User: The target is low molecular weight protein arginine phosphatase from Eubacteriales.

Target sequence: MYLFVCTGNTCRSPMAAALWRLRGHEAESAGIYAMQGSAASGGAIRAMEEWKIDLGAHRAHPVSADSMARAEKIVAMTGRHAQALLDQFPMYADKIVCMPRDIQDPFGGDDEDYIRCAREIDEALDML

Starting minibinder: QEARREYKEAKKYFRAVVKRTREIEEEARGGENAEEVKKEAKALRSAAFLRYNNAWIEFMRAER

Predicted structure:
């Protein structure tokens, strides 16, 4: 199981987990500073429709010891996320990796920004 | 095979760097040069992480 991690777990990491699952893999997502129970942002939900993925049931949660212990790899969406994870969870350092490219935060953008972000994630996952 | 070997070596090295640098930071905690030690430790971990991450990506591609 791959655990995808961004800041809030409402945009980048839910999309990454869904796209990794679409490839036939097990994936979960979490946020370093997630508000427990928040829905995926509307832009993320609409962007995922291009892949016929329904993110409507997604609920944000923070990274946890249980999820990190269960993960085979903990995949940070950016180098800054990877560094924060390494600082907070050095016991899991050899599970922590980063996407082949930093995935920029689409938060506050329009639907086109979210679709671009989703496509960047999709392309980065193809490099794996 | 080279990708798998490099991945294993980079991972082993990264794990050792994390362990050793955190020991050095702990020894320096509260001292006059604790911030300098922390900065150097983070730099060493960042360089080792970059090698490890690149090796992981190449290993994943080789296994496809």
């Amino acid at each position: 199981m791959y655990l995808f991690v961004c800041t809030g777990n409402t945009c980048r990491s839910p999309m990454a987990a869904a796209l990794w699952r679409l490839r036939g893999h097990e994936a979960e997502s979490a946020g370093i500073y997630a508000m427990q129970g928040s829905a995926a942002s509307g832009g993320a939900i609409r962007a995922m429709e291009e892949w016929k993925i329904d993110l409507g049931a997604h609920r944000a949660h923070p990274v946890s010891a249980d999820s990190m212990a269960r993960a085979e790899k903990i995949v940070a969406m950016t180098g800054r996320h990877a560094q924060a994870l390494l600082d907070q969870f050095p016991m899991y350092a050899d599970k922590i990796v980063c996407m082949p490219r930093d995935i920029q935060d689409p938060f506050g953008g329009d639907d086109e920004d979210y679709i671009r972000c989703a496509r960047e994630i999709d392309e980065a996952l193809d490099m794996l | 095979q080279e990708a798998r070997r490099e991945y294993k070596e980079a991972k082993k090295y990264f794990r050792a760097v994390v362990k050793r640098t955190r020991e050095i930071e702990e020894e320096a905690r509260g001292g006059e040069n604790a911030e300098e030690v922390k900065k150097e430790a983070k730099a060493l971990r960042s360089a080792a992480f970059l090698r490890y991450n690149n090796a992981w990506i190449e290993f994943m591609r080789a296994e496809r």

Expert: All structures and binding effects here are computed, not measured, and may be mistaken.

User: What do Q1S, F49W, W56F and R64Q do to the binder?

Expert: They are predicted to diminish binding sharply, so the start remains the working design. There, binder Phe49 sits against the target's Ala82, Leu86 and Ile96 to Cys98 strand, while Trp56 covers target Tyr2, Val97 and Leu128. Resizing both rings may spoil the fit, but the variant has no reliable placement to show this.

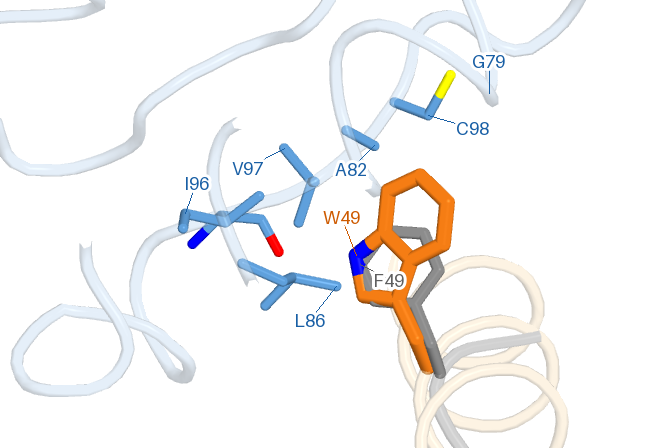
F49W, overlaid on the earlier pose, with the old side chain gray, the new one orange and target residues including Leu86 and Ile96 blue. Throughout, dashed lines are the polar contacts of just the one model drawn; the discussion ignores those that don't recur across predictions.

User: What about Y7L, N53V and I57Y?

Expert: Predicted affinity decreases greatly, and the binder's position becomes uncertain. Leucine and valine side chains cannot replace the hydrogen bonds from binder Tyr7 to target Lys73 and from Asn53 to the target's Cys98 backbone, which may contribute.

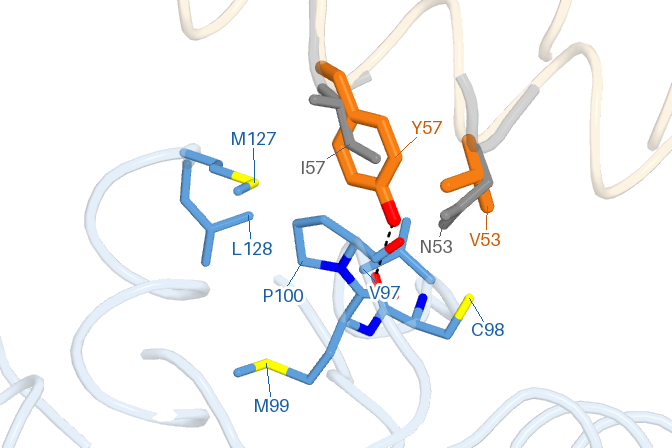
I57Y and N53V near target Val97, Cys98 and Pro100.

User: And K11E, K42R, Y52N and M60K?

Expert: This variant is predicted to diminish binding severely. Binder Tyr52 hydrogen-bonds to target Lys73 and the Asp94 backbone, whereas the shorter Asn52 makes no lasting contact. Glu11 also puts negative charge beside target Asp94, and Lys60 loses methionine's contact with target Tyr2.

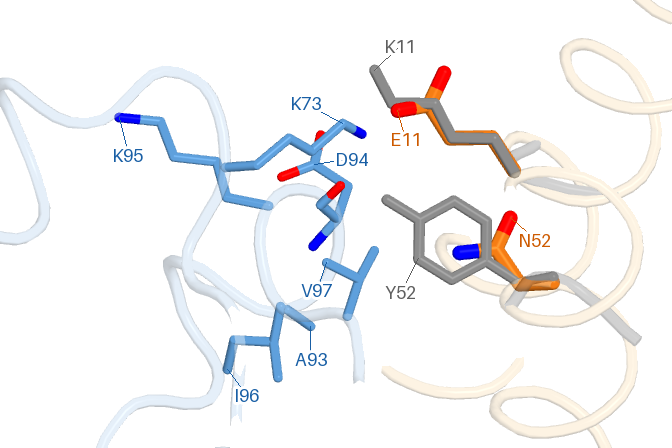
Y52N and K11E with target Lys73 and Asp94.

User: How do K11A, F49L, I57K and R61Q fare?

Expert: Predicted affinity decreases steeply, with no dependable bound arrangement. Leucine may underfill the binder's Phe49 site, and lysine puts a charge where Ile57 meets target Pro100, though neither effect is isolated.

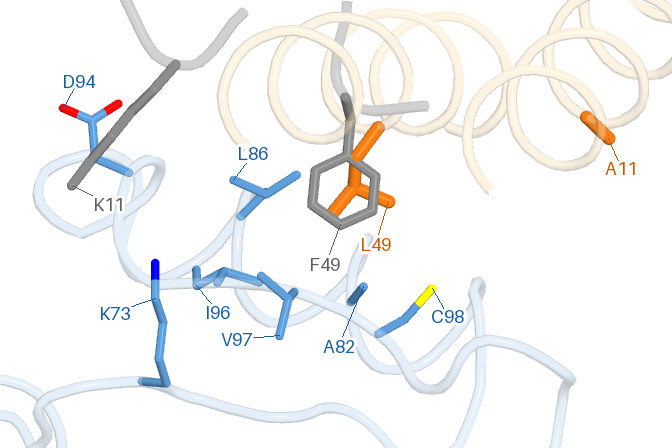
F49L and K11A with target Lys73, Leu86, Asp94 and Ile96.

User: What happens with Y7K, R15F, S46P and R61G?

Expert: Together they are predicted to diminish binding greatly. The complex is too uncertain to inspect, but Phe15 cannot keep arginine's salt bridge to target Asp94. Lys7 could also repel target Lys73, and Pro46 could distort the binder's second helix.

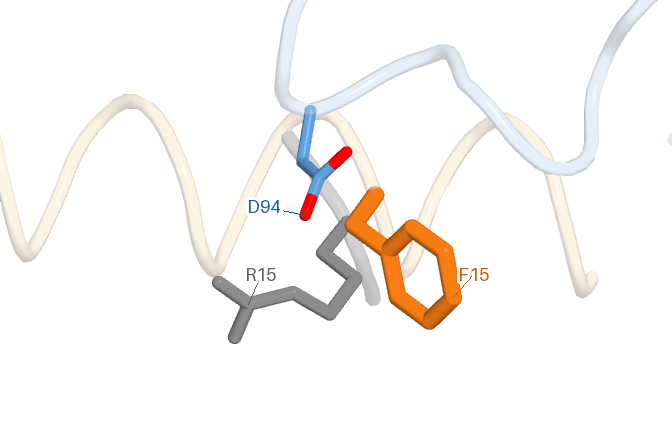
R15F beside target Asp94.

User: What about K11R, F14L, S46R and F49W?

Expert: These are predicted to boost binding, and the variant becomes the working design. On the binder's second helix, Trp49 keeps phenylalanine's hydrophobic contacts and adds a hydrogen bond to the target's Ile96 backbone, something its ring NH allows. Where Ser46 only grazes target Gln83, Arg46 reaches target Leu86 and forms a salt bridge with Asp87.

On the first helix, Leu14 keeps target Ala93 and trades Leu86 for Asp94, while Arg11 avoids lysine's close approach to the like-charged target Lys73. Any of these could help. F49W also appears in the first variant, so it is no guarantee of a gain.

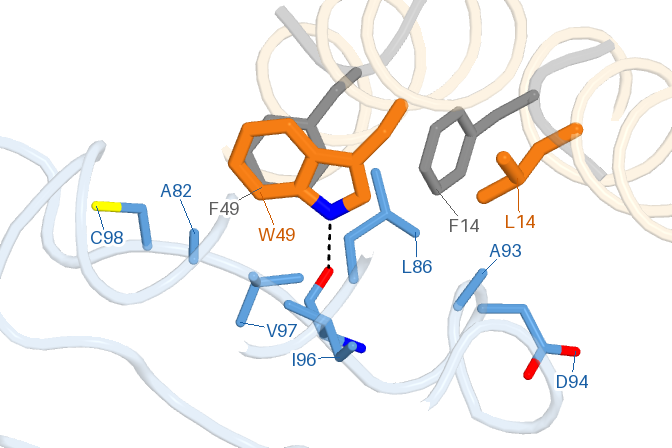
F49W and F14L among target Leu86, Ala93, Asp94 and Ile96.

User: From there, what do L14R, R15Y and R61N do?

Expert: Predicted affinity decreases sharply, and no trustworthy pose emerges. Possible causes are the charge replacing binder Leu14 against target Ala93, and tyrosine's inability to form Arg15's salt bridge with target Asp94.

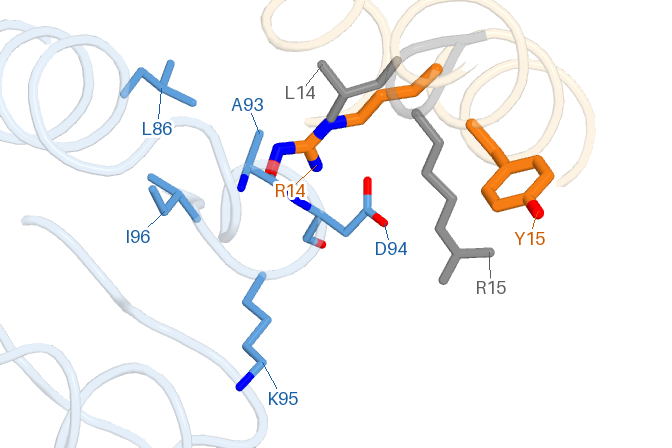
L14R and R15Y near target Ala93 and Asp94.

User: And R22T, R46W, N53Y and W56Y?

Expert: The combination is predicted to diminish binding and is set aside. Binder Tyr53 gains contact with target Val97 and a hydrogen bond to the Met99 backbone. However, Thr22 loses target Pro90, Trp46 gives up the salt bridge to target Asp87, and Tyr56 no longer reaches target Lys73 or Leu128. The losses appear to outweigh the gains.

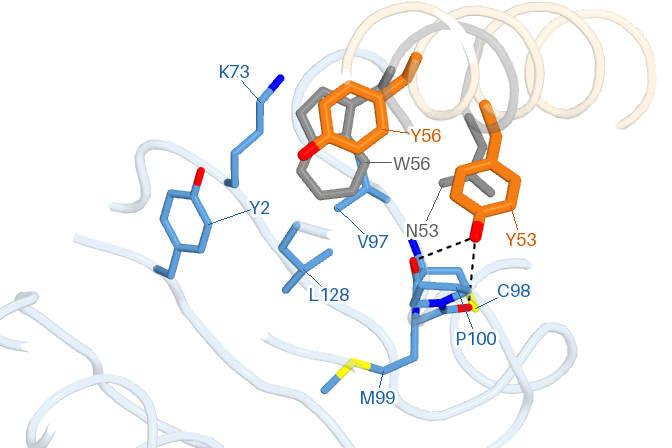
W56Y and N53Y with target Val97, Cys98, Met99 and Leu128.

User: What is the effect of K42S, M60G and R64T?

Expert: There is a large decrease in predicted affinity. Binder Ser42 only brushes target Asp87, Gly60 loses target Leu128, and Thr64 drops arginine's hydrogen bond to the target's Asp126 backbone. Glycine may also loosen the helix.

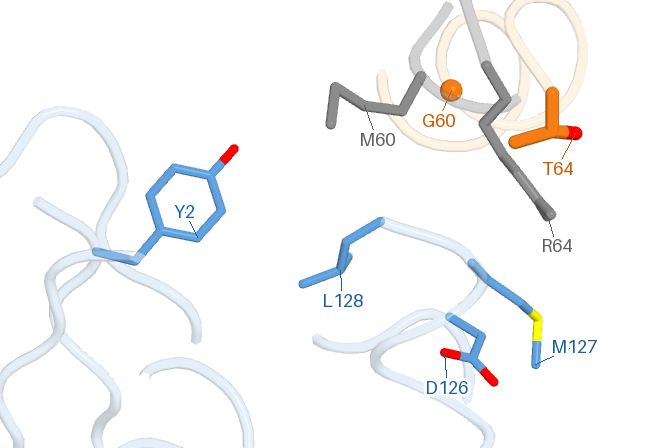
R64T and M60G near target Asp126 and Leu128.

User: How do Q1S, R22M and I57H fare?

Expert: Predicted affinity increases, and all three mutations join the working design. Binder Ile57 only skims the target, whereas His57 rests against target Pro100 and hydrogen-bonds to the Cys98 backbone. Met22 keeps the contact with target Pro90, and position 1 still has no stable partner. Histidine's polar ring seems the likeliest contributor, but it is not tested alone.

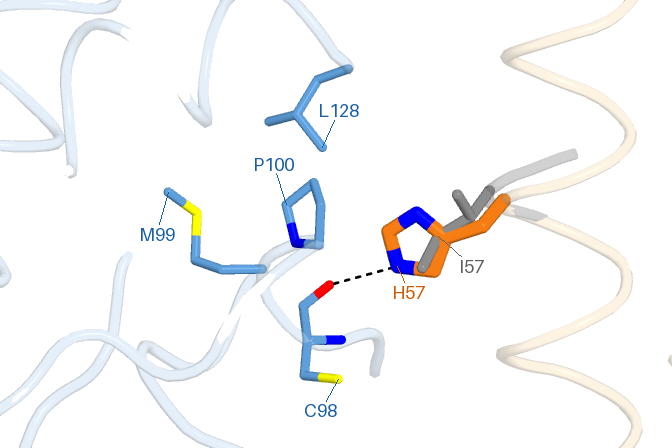
I57H beside target Cys98 and Pro100.

User: What about R45M, R46Q, W56Y and R64N?

Expert: They are predicted to diminish binding. The smaller Tyr56 again misses target Leu128, and Asn64 loses arginine's backbone hydrogen bond, which in the current working design goes to target Met127. The binder also largely lets go of target Pro90 at positions 18, 22 and 45. Arg46 now lies against target Gln83, a contact that Gln46 preserves.

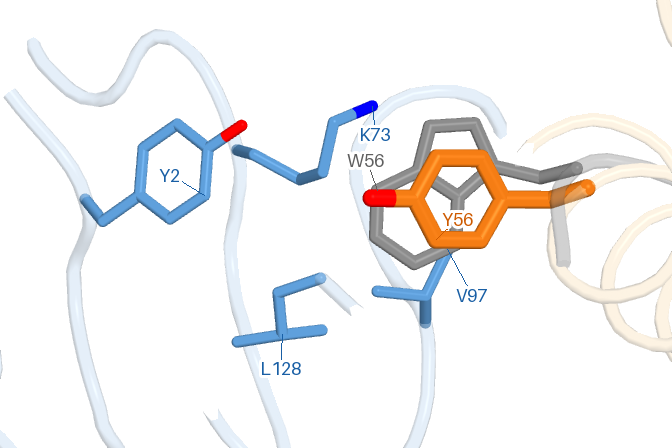
W56Y with target Lys73, Val97 and Leu128.

User: And Y7H, R15F and R64Y?

Expert: Predicted affinity decreases. None of the new side chains holds a steady contact, so their predecessors' links to target Lys73, Asp94 and Met127 disappear. Binder Arg11 picks up a salt bridge to Asp94, apparently too little to compensate.

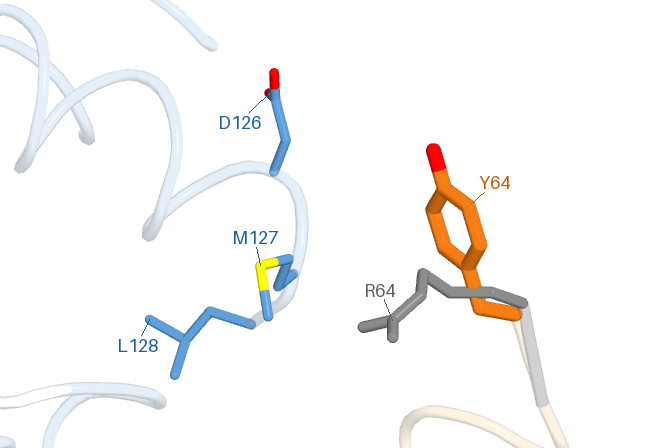
R64Y near target Asp126, Met127 and Leu128.

User: What do R46E, Y52H and R64F do?

Expert: This set is predicted to diminish binding. Binder His52 keeps the hydrogen bond to the target's Asp94 backbone but loses the one to Lys73, perhaps for lack of reach. Phe64 disengages from target Met127, and Glu46 from target Gln83.

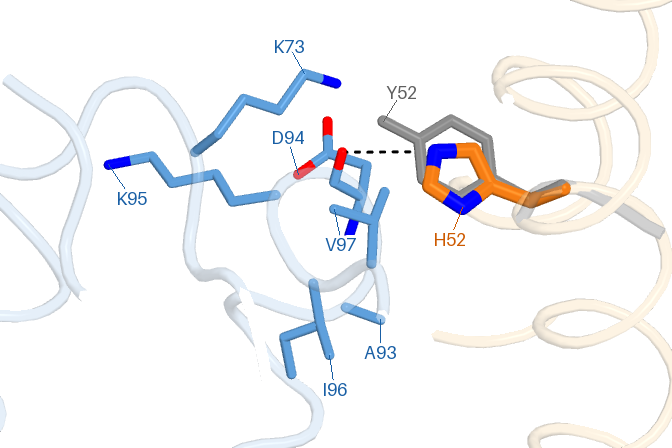
Y52H with target Lys73 and Asp94.

User: What happens with Y7H, R15A, M22R and N53S?

Expert: Predicted affinity decreases here too. Binder Arg22 touches target Met91 as well as Pro90, and Arg11 takes over the salt bridge to target Asp94 that Ala15 cannot make. Yet His7 and Ser53 lose the hydrogen bonds to target Lys73 and the Cys98 backbone, respectively, which may matter more.

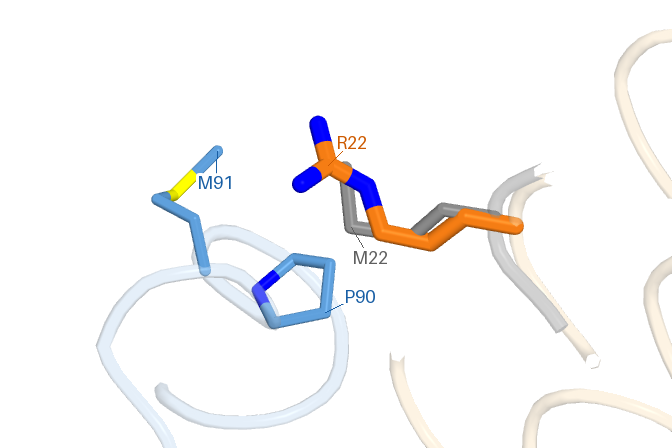
M22R beside target Pro90 and Met91.

User: How about K42R, R46G and N53W?

Expert: These mutations are predicted to diminish binding sharply. Binder Trp53 touches target Cys98 without asparagine's hydrogen bond, Gly46 hardly reaches target Gln83, and Arg42 stays against target Asp87. Such modest changes do not fully explain the drop; a mid-helix glycine may destabilize the binder.

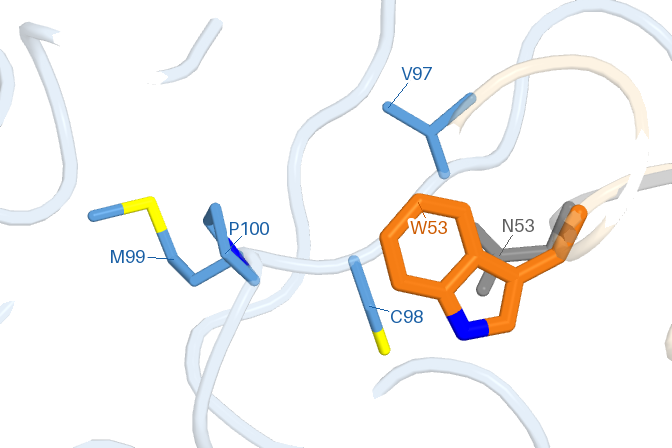
N53W near target Val97 and Cys98.

User: And R15Q, V18P, R46K and N53A?

Expert: Predicted affinity decreases greatly, and the binder cannot be placed reliably. Proline may kink its first helix where Val18 meets target Pro90. Gln15 also lacks the charge to pair with target Asp94, and Ala53 has no polar side chain for the target's Cys98 backbone.

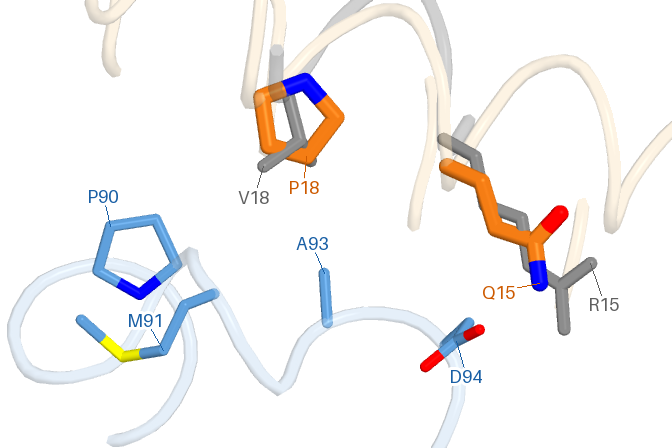
R15Q and V18P, overlaid on the earlier pose, with target Pro90 and Asp94.

User: What do M22Q, R45K, Y52D and R64M do?

Expert: They are predicted to diminish binding, leaving the working design unchanged. Binder Asp52 loses tyrosine's hydrogen bonds to target Lys73 and Asp94, Gln22 and Lys45 largely release target Pro90, and Met64 loses target Met127. Binder Arg11 gains bonds to Asp94, but also comes close to the positive Lys73.

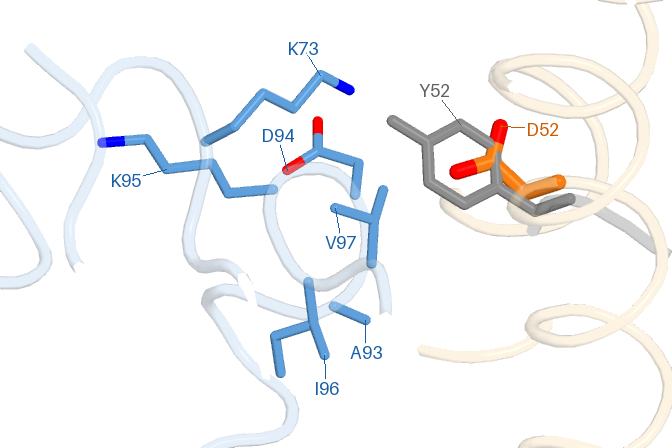
Y52D near target Lys73 and Asp94.

User: Which design is best overall?

Expert: The working design carrying Q1S, K11R, F14L, R22M, S46R, F49W and I57H. Its predicted affinity increases over the start, and its interface is modelled with confidence.

Final sequence: SEARREYKEARKYLRAVVKRTMEIEEEARGGENAEEVKKEAKALRRAAWLRYNNAWHEFMRAER

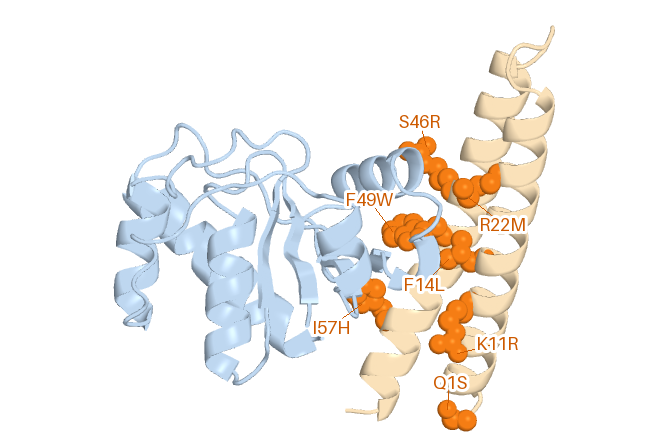
The whole final complex, with the target pale blue, the binder pale orange and side chains that differ from the start as orange spheres.

User: What does this target want from a binder?

Expert: Every variant combines mutations, so preferences at single positions are inferences. The predictions favor a second helix that covers hydrophobic surface while hydrogen-bonding to exposed target backbone. Binder Trp49 does both around target Leu86 and Ile96, Tyr52 spans target Lys73 and the Asp94 backbone, and the polar Asn53 and His57 engage the backbone of target Cys98. A large ring at 56 covers target Val97 and Leu128.

Around that core, they favor binder Tyr7 for target Lys73, Arg15 for target Asp94, and nonpolar side chains at 14, 18 and 22 over target Ala93 and Pro90. Long, basic residues suit binder positions 42, 45 and 46, near target Asp87, Pro90 and Gln83, while Arg64 reaches the backbone at the target's end.

The predictions disfavor variants that put proline or glycine in the binder's helices, shrink Tyr52 or Trp56, remove Arg15's charge, or give up the hydrogen bonds at positions 7, 53 and 64.